# Designing a minibinder against a Spirurina ankyrin repeat protein

The target, an ANK_REP_REGION domain-containing protein from Spirurina, possibly shown as just one domain: MASLKDSGGLTPLMEACDRGSTAISDLLLQFGANVALKNTDDWTAVDFLRNAISVGMVDEEDMSEAERLIRVMEDKLREGDLLY

The starting binder, 66 residues long: SAERLRRLIDRKAPHPALRRILLSLFEPLAALPEEEAEAIVRSVVETFFRADAKYRARYGGPARAR

The target offers a largely nonpolar patch at P12, I24, L27, L28 and F31, with the charged D6, E15, D18 and R19 nearby. Beyond them, V55 ends a helix and G56, M57 and D59 lie in a loop. The binder meets this surface with its second and third helices.

Every structure and outcome here is a computational prediction, with no experimental measurement behind it. Each round changes the best design so far and is compared with it.

## The charged residues and the patch around target I24

What happens with R20->W/Y55->S? The binder's R20 forms salt bridges with target D6 and E15, while its Y55 hydrogen-bonds to target D18 and rests against R19 and M57.

Predicted affinity is lower, and the changes are dropped. W20 spreads over target L4, K5, D6, L10, T11 and P12, but has no charge to pair with the acids. S55 only grazes target M57. The broader contact probably cannot repay the lost polar bonds and tyrosine ring, though either change could be responsible.

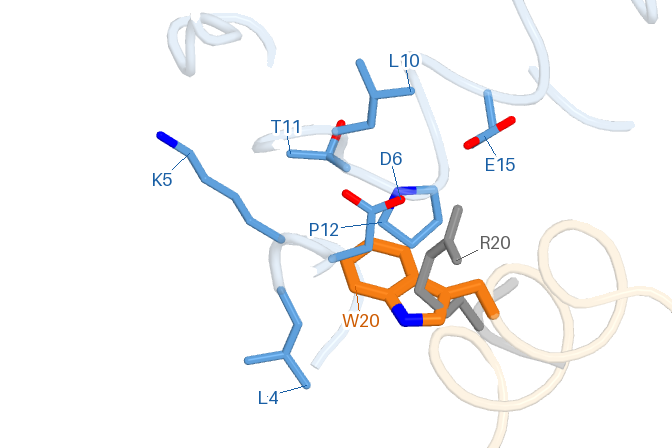
R20->W near target D6, P12 and E15, with the old side chain gray, the new one orange and target residues blue. Here and below, any dashes link polar atoms that lie close in one sampled model; the description keeps to bonds found in a majority of the models.

How does A17->L/F48->V fare? The binder's A17, on helix 2, sits against target E15, and its F48, on helix 3, lies on target R19 and I24.

This pair scores far below the best design so far and is discarded. The variant cannot be placed reliably, so its contacts are unknown. Leucine may crowd a spot suited to alanine, or valine may leave a hollow where the ring was.

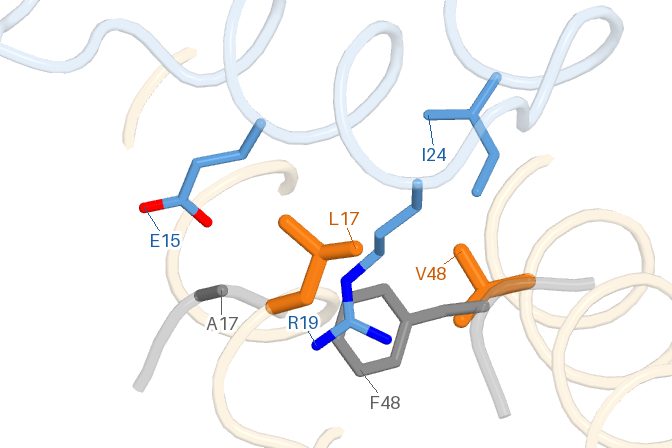
A17->L/F48->V with target E15, R19 and I24.

What about T47->L/F48->L/R58->K? Binder T47 and F48 both touch target I24. Binder R58 leans on target M57 and hydrogen-bonds to the backbone of V55.

Predicted affinity is much lower, again with no trustworthy binding arrangement, and nothing is kept. Losing F48 is common to this round and the previous one, which suggests that its broad, flat ring matters, but neither round isolates it.

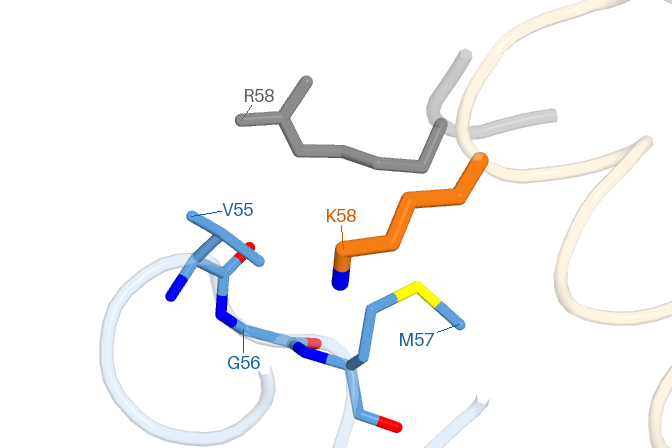
R58->K near target V55, G56 and M57, with the variant laid onto the earlier design's pose.

Where does A17->H/L25->V/V44->L lead? Binder A17 meets target E15, binder L25 nestles among target L27, L28 and F31, and binder V44 touches target I24.

It leads to lower predicted affinity, so the starting design stays. H17 gains a hydrogen bond to target E15 and L44 reaches target L27 as well as I24, but V25 retains only target F31. Elsewhere, binder R58 gains contact with target V55, while binder I21 loses target P12, F48 loses target R19, and Y55 loses its bond to target D18. The shorter valine, or a small shift of the whole binder, may loosen the fit.

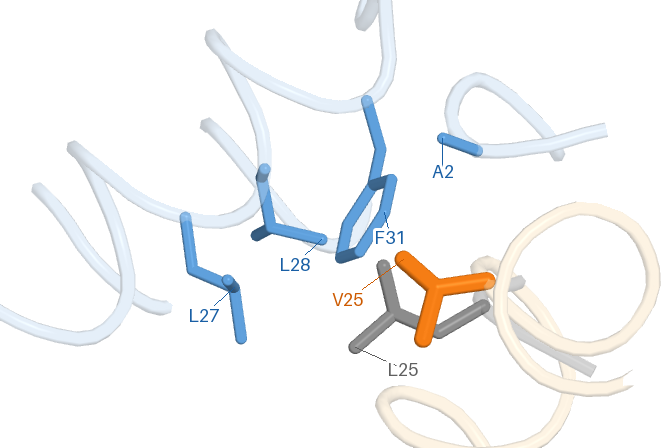
L25->V beside target L27, L28 and F31.

## The rim and the target's N-terminal loop

What does L23->K/Y59->K/R66->K do? Binder L23, on helix 2, and R66, at the tail's end, make no lasting contact with the target. Binder Y59 just brushes target N51 and V55.

Predicted affinity is about the same, and the changes are not adopted. None of the lysines settles against the target, which probably explains the indifference.

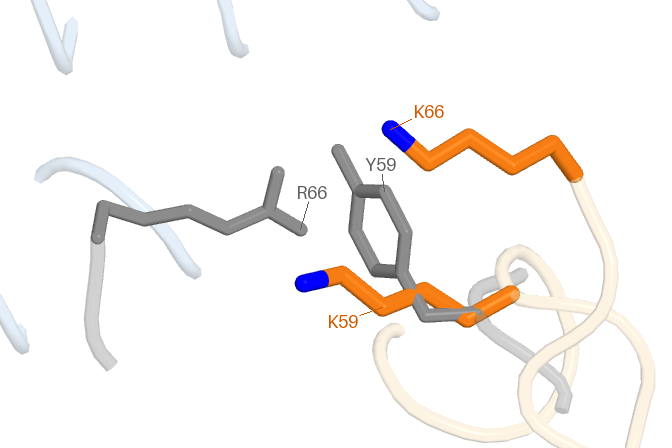
R66->K/Y59->K, with the old binder laid onto the new pose and no target residue near enough to draw.

What comes of S24->D/R58->Y? Binder S24 touches target A2 and P12. At the other end of the site, binder R58 contacts target M57 and the backbone of V55.

This variant scores above the starting design and becomes the best design so far. D24 lies against target P12 and L28, and Y58 covers target V55 and M57 without the old hydrogen bond. An aromatic ring plausibly suits those nonpolar side chains, and aspartate may fit the edge of the patch well. The credit cannot be divided between them.

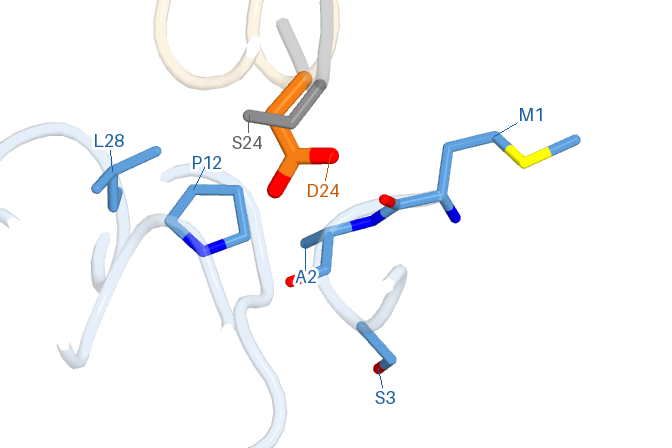
S24->D among target M1, A2, S3, P12 and L28.

How about D24->E/L25->Y/V44->S? Binder D24 now meets target P12 and L28, binder L25 meets target L27, L28 and F31, and binder V44 meets target I24.

Predicted affinity comes out lower, and all three are set aside. E24 adds a hydrogen bond to target S3, and Y25 keeps the leucine's partners, but S44 hardly reaches target I24 and L27. Lost nonpolar cover at position 44 is a plausible cause, although the larger residues at 24 and 25 may also fit less comfortably.

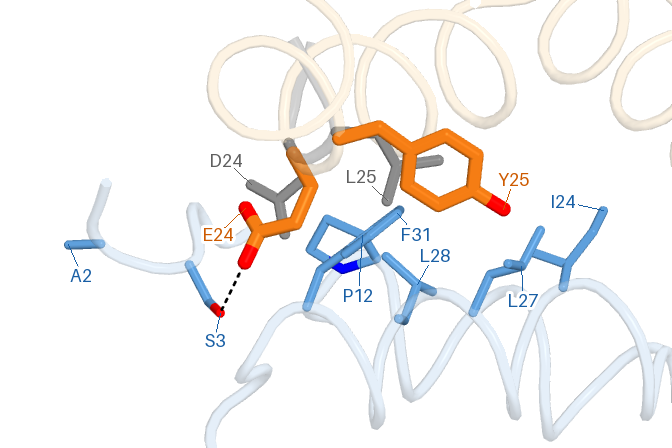
D24->E/L25->Y near target S3, P12, L27, L28 and F31.

What follows from I40->V/R64->K/R66->Y? Binder I40, on helix 3, skims target L27. In the binder's tail, R64 touches target L10 and R66 has no regular partner.

The variant scores level with the best design so far and is not kept. V40 still skims target L27, while K64 and Y66 hold no persistent contact. The tail's touch on target L10 appears dispensable.

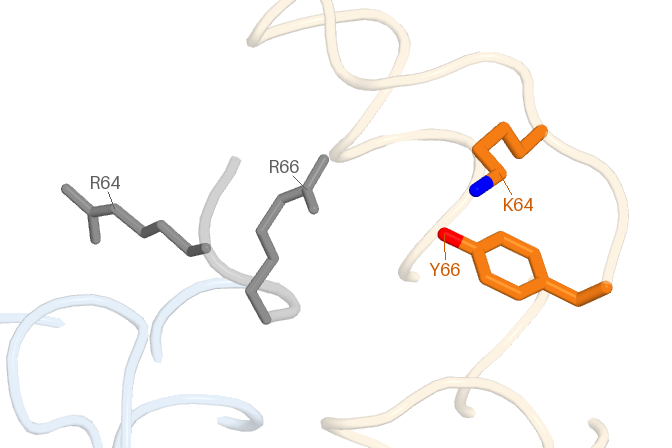
R64->K/R66->Y, with the old binder laid onto the new pose and no target residue within drawing range.

And what of P14->T/A37->G/Y59->L? Binder P14, in a loop, and A37, on helix 3, do not engage the target. Binder Y59 makes glancing contact with target D18, N51 and V55.

Predicted affinity is higher, and all three changes are carried forward. None of the new residues has a stable target contact, although binder D24 now touches target M1. The contacts do not really explain the gain, which may reflect a subtle change in the binder's shape or seating.

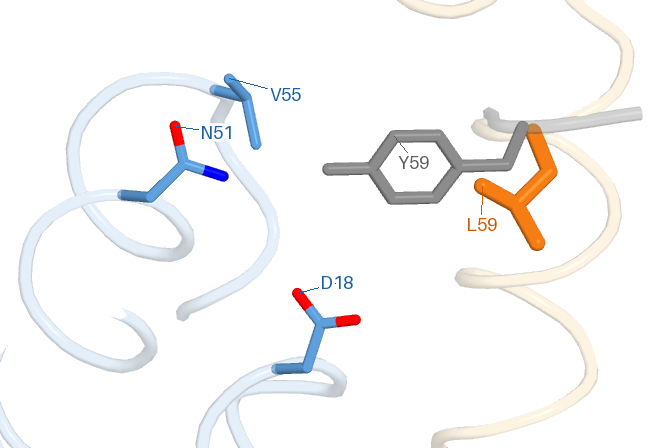
Y59->L near target D18, N51 and V55.

## Around target E15, R19 and V55

What is the effect of A17->E/A51->V? Binder A17 faces target E15, and binder A51 sits at the fringe of target R19 and S21.

Predicted affinity is far lower, so the pair is rejected. E17 forms a salt bridge with target R19, but also puts its negative charge beside target E15. V51 keeps the alanine's faint contacts. Repulsion may outweigh the new bridge, and size may matter too, since the leucine and histidine variants at 17 also fell, each alongside other changes.

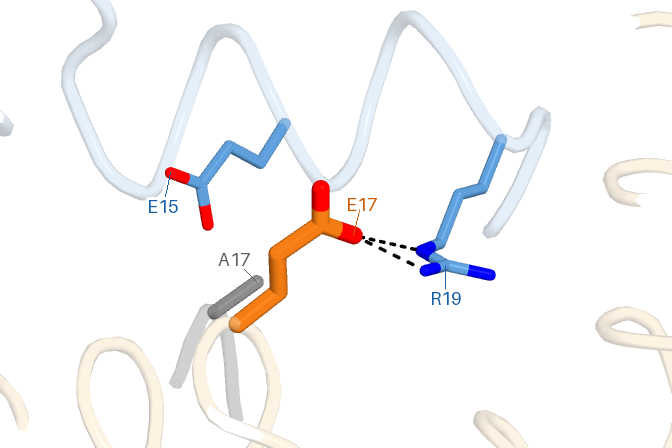
A17->E with target E15 and R19.

How does the design respond to E35->A/A63->R? Neither binder E35, on helix 3, nor A63, in the tail, is in regular contact with the target.

Predicted affinity is essentially unchanged, and the best design so far stands. A35 stays clear of the target and R63 only brushes target V55, apparently too lightly to matter.

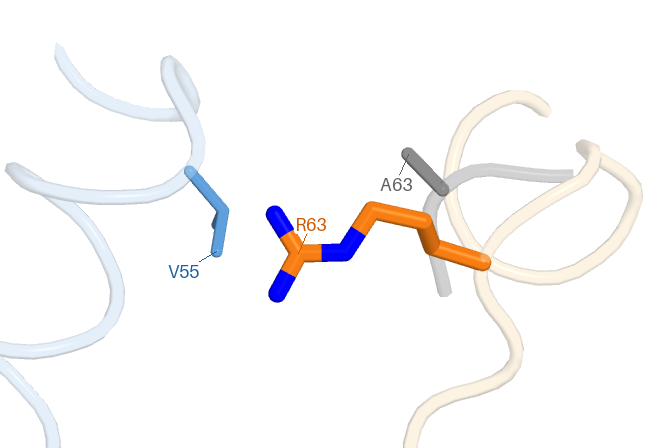
A63->R near target V55.

## The target's M57 loop and the ends of the site

What happens with F48->S/K54->P/R64->D? Binder F48 covers target R19 and I24. Binder K54 forms a salt bridge with target D59, hydrogen-bonds to the backbone of G56 and lies along M57. Binder R64 now grazes target D18.

The variant scores far below the best design so far and is dropped, with no dependable placement on the target. Serine removes the ring, proline removes the charge and tends to break helices, and aspartate could repel target D18. Any of these might contribute.

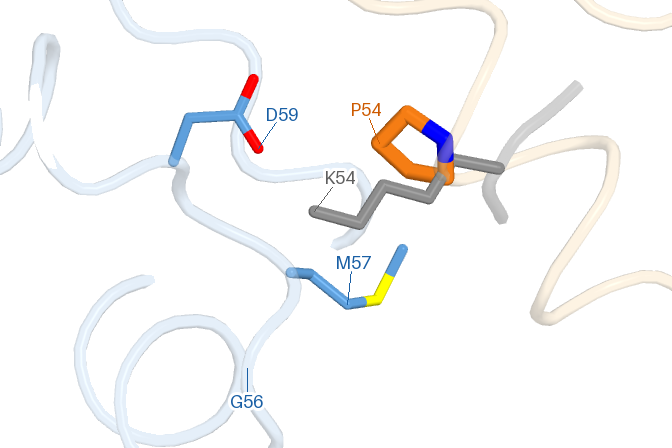
K54->P beside target G56, M57 and D59.

What does D24->S/T47->D/Y58->I bring? Binder D24 touches target M1 and P12 and hydrogen-bonds to the backbone of S3. Binder T47 meets target I24, and binder Y58 covers target V55 and M57.

Predicted affinity is roughly equal, and the changes are not taken up. S24 retains only target P12, I58 retains only target M57, and binder R20 loses a hydrogen bond to the backbone of target L4. D47, however, keeps target I24 and gains a hydrogen bond to target S21. That bond may offset the losses, or the lost contacts may be worth little.

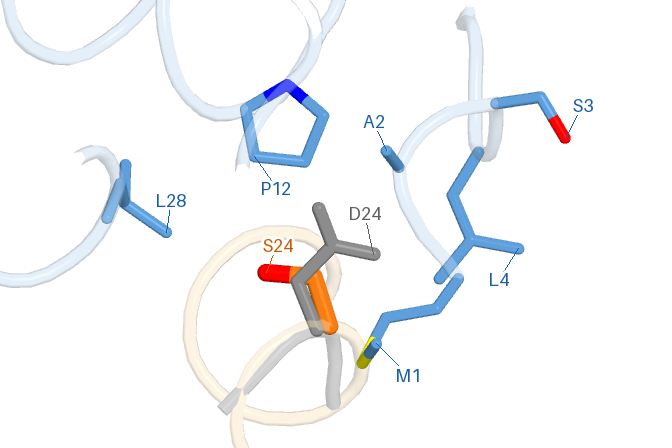
D24->S near target M1, S3, P12 and L28.

Then what about L29->E/Y58->I? Binder L29, on helix 2, lightly touches target F31, while binder Y58 rests on target V55 and M57.

Here predicted affinity is much lower, the binding arrangement is uncertain, and the pair is discarded. I58 was tolerated in the previous round, though with different companions, so suspicion falls on E29. A charge there may disturb the binder's own helix packing or sit poorly near target F31.

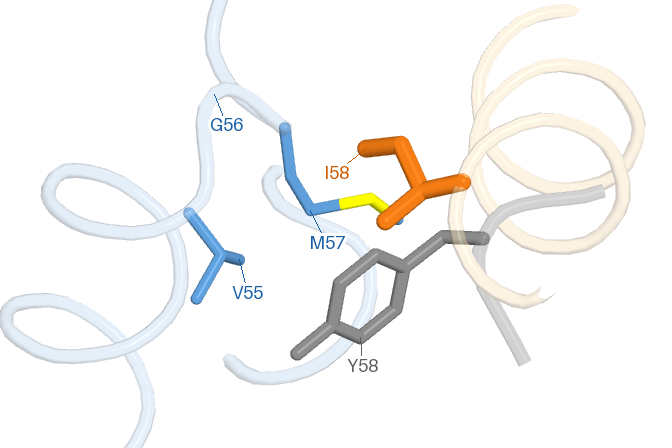
Y58->I with target V55, G56 and M57.

How does D52->R/K54->V/Y55->R turn out? Binder D52 pairs with target R19, binder K54 pairs with target D59, and binder Y55 hydrogen-bonds to target D18 while lying on R19 and M57.

It scores far below the best design so far and is not retained. No reliable complex emerges, so new contacts cannot be read. The changes remove the charges behind both salt bridges and put arginines where target R19 could repel them, a likely mismatch for this surface.

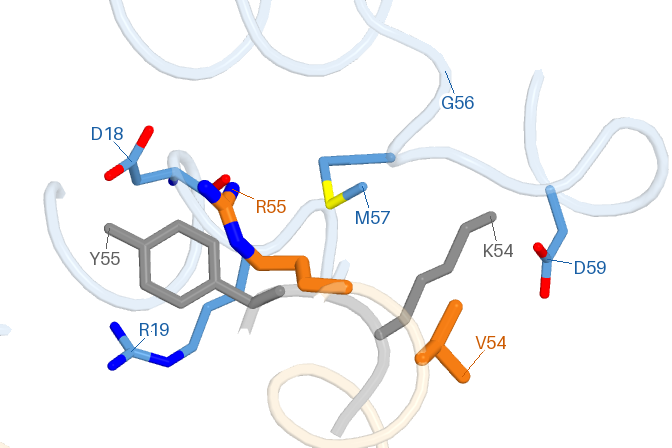
Y55->R/K54->V near target D18, R19, M57 and D59, with the variant laid onto the earlier design's pose.

What results from D24->L/P28->M/K54->Y? Binder D24 bonds to the backbone of target S3, binder P28 sits against target F31, and binder K54 engages target G56, M57 and D59.

Much lower predicted affinity results, without a credible placement, and the changes are left behind. Leucine cannot make the side-chain hydrogen bond, methionine may alter the shape of helix 2, and tyrosine cannot form the salt bridge. Their separate effects are unknown.

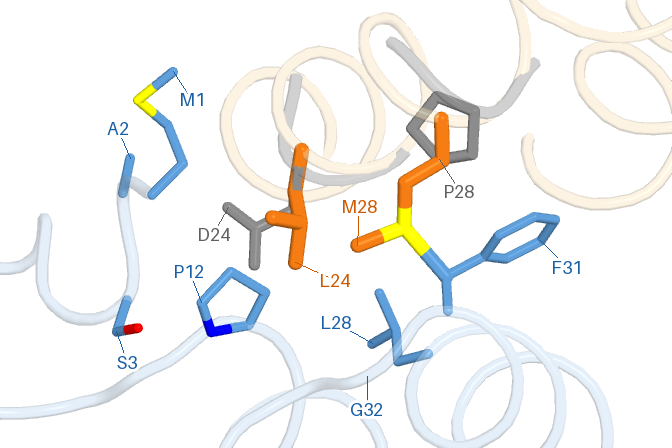
D24->L/P28->M near target S3, P12, L28 and F31.

## The whole interface

The best design overall carries S24->D/R58->Y together with P14->T/A37->G/Y59->L. Its predicted affinity is far higher than that of the starting design, and its interface is modelled with confidence.

Its sequence is: SAERLRRLIDRKATHPALRRILLDLFEPLAALPEEEGEAIVRSVVETFFRADAKYRAYLGGPARAR

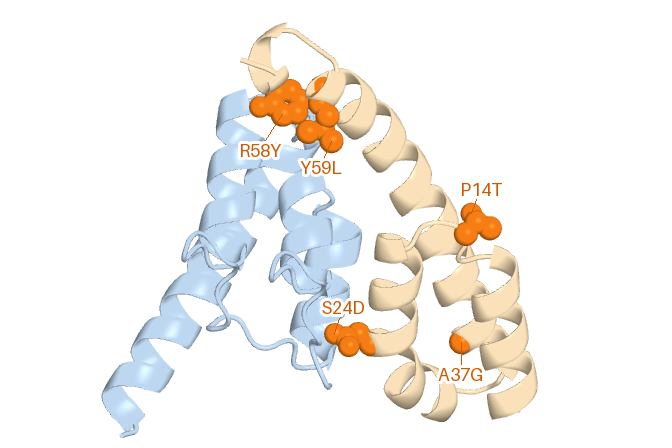
The final complex, with the target pale blue, the binder pale orange and side chains that differ from the start as orange spheres.

What does this target want from a binder? Because the changes came in groups, the preferences at single positions are inferences. The predictions favor nonpolar cover for the patch around target P12, I24, L27, L28 and F31, supplied by binder I21, L25, P28, V44 and the aromatic F48. They favor complementary charges around it, with binder R20 facing target E15, D52 facing R19, and K54 facing D59.

They also favor a small residue at binder position 17 and tyrosine at 55, which offers both a ring and a hydrogen bond to target D18. Aspartate at 24 and tyrosine at 58 help as a pair, although serine and isoleucine there hold level when joined by aspartate at 47. The binder's tail accepts varied side chains.

The predictions argue against shrinking binder F48, giving up the lysine at 54, charging position 29, or placing like charges opposite target E15 or R19. They give little reason to trade a well-matched nonpolar contact or salt bridge for extra contacts elsewhere.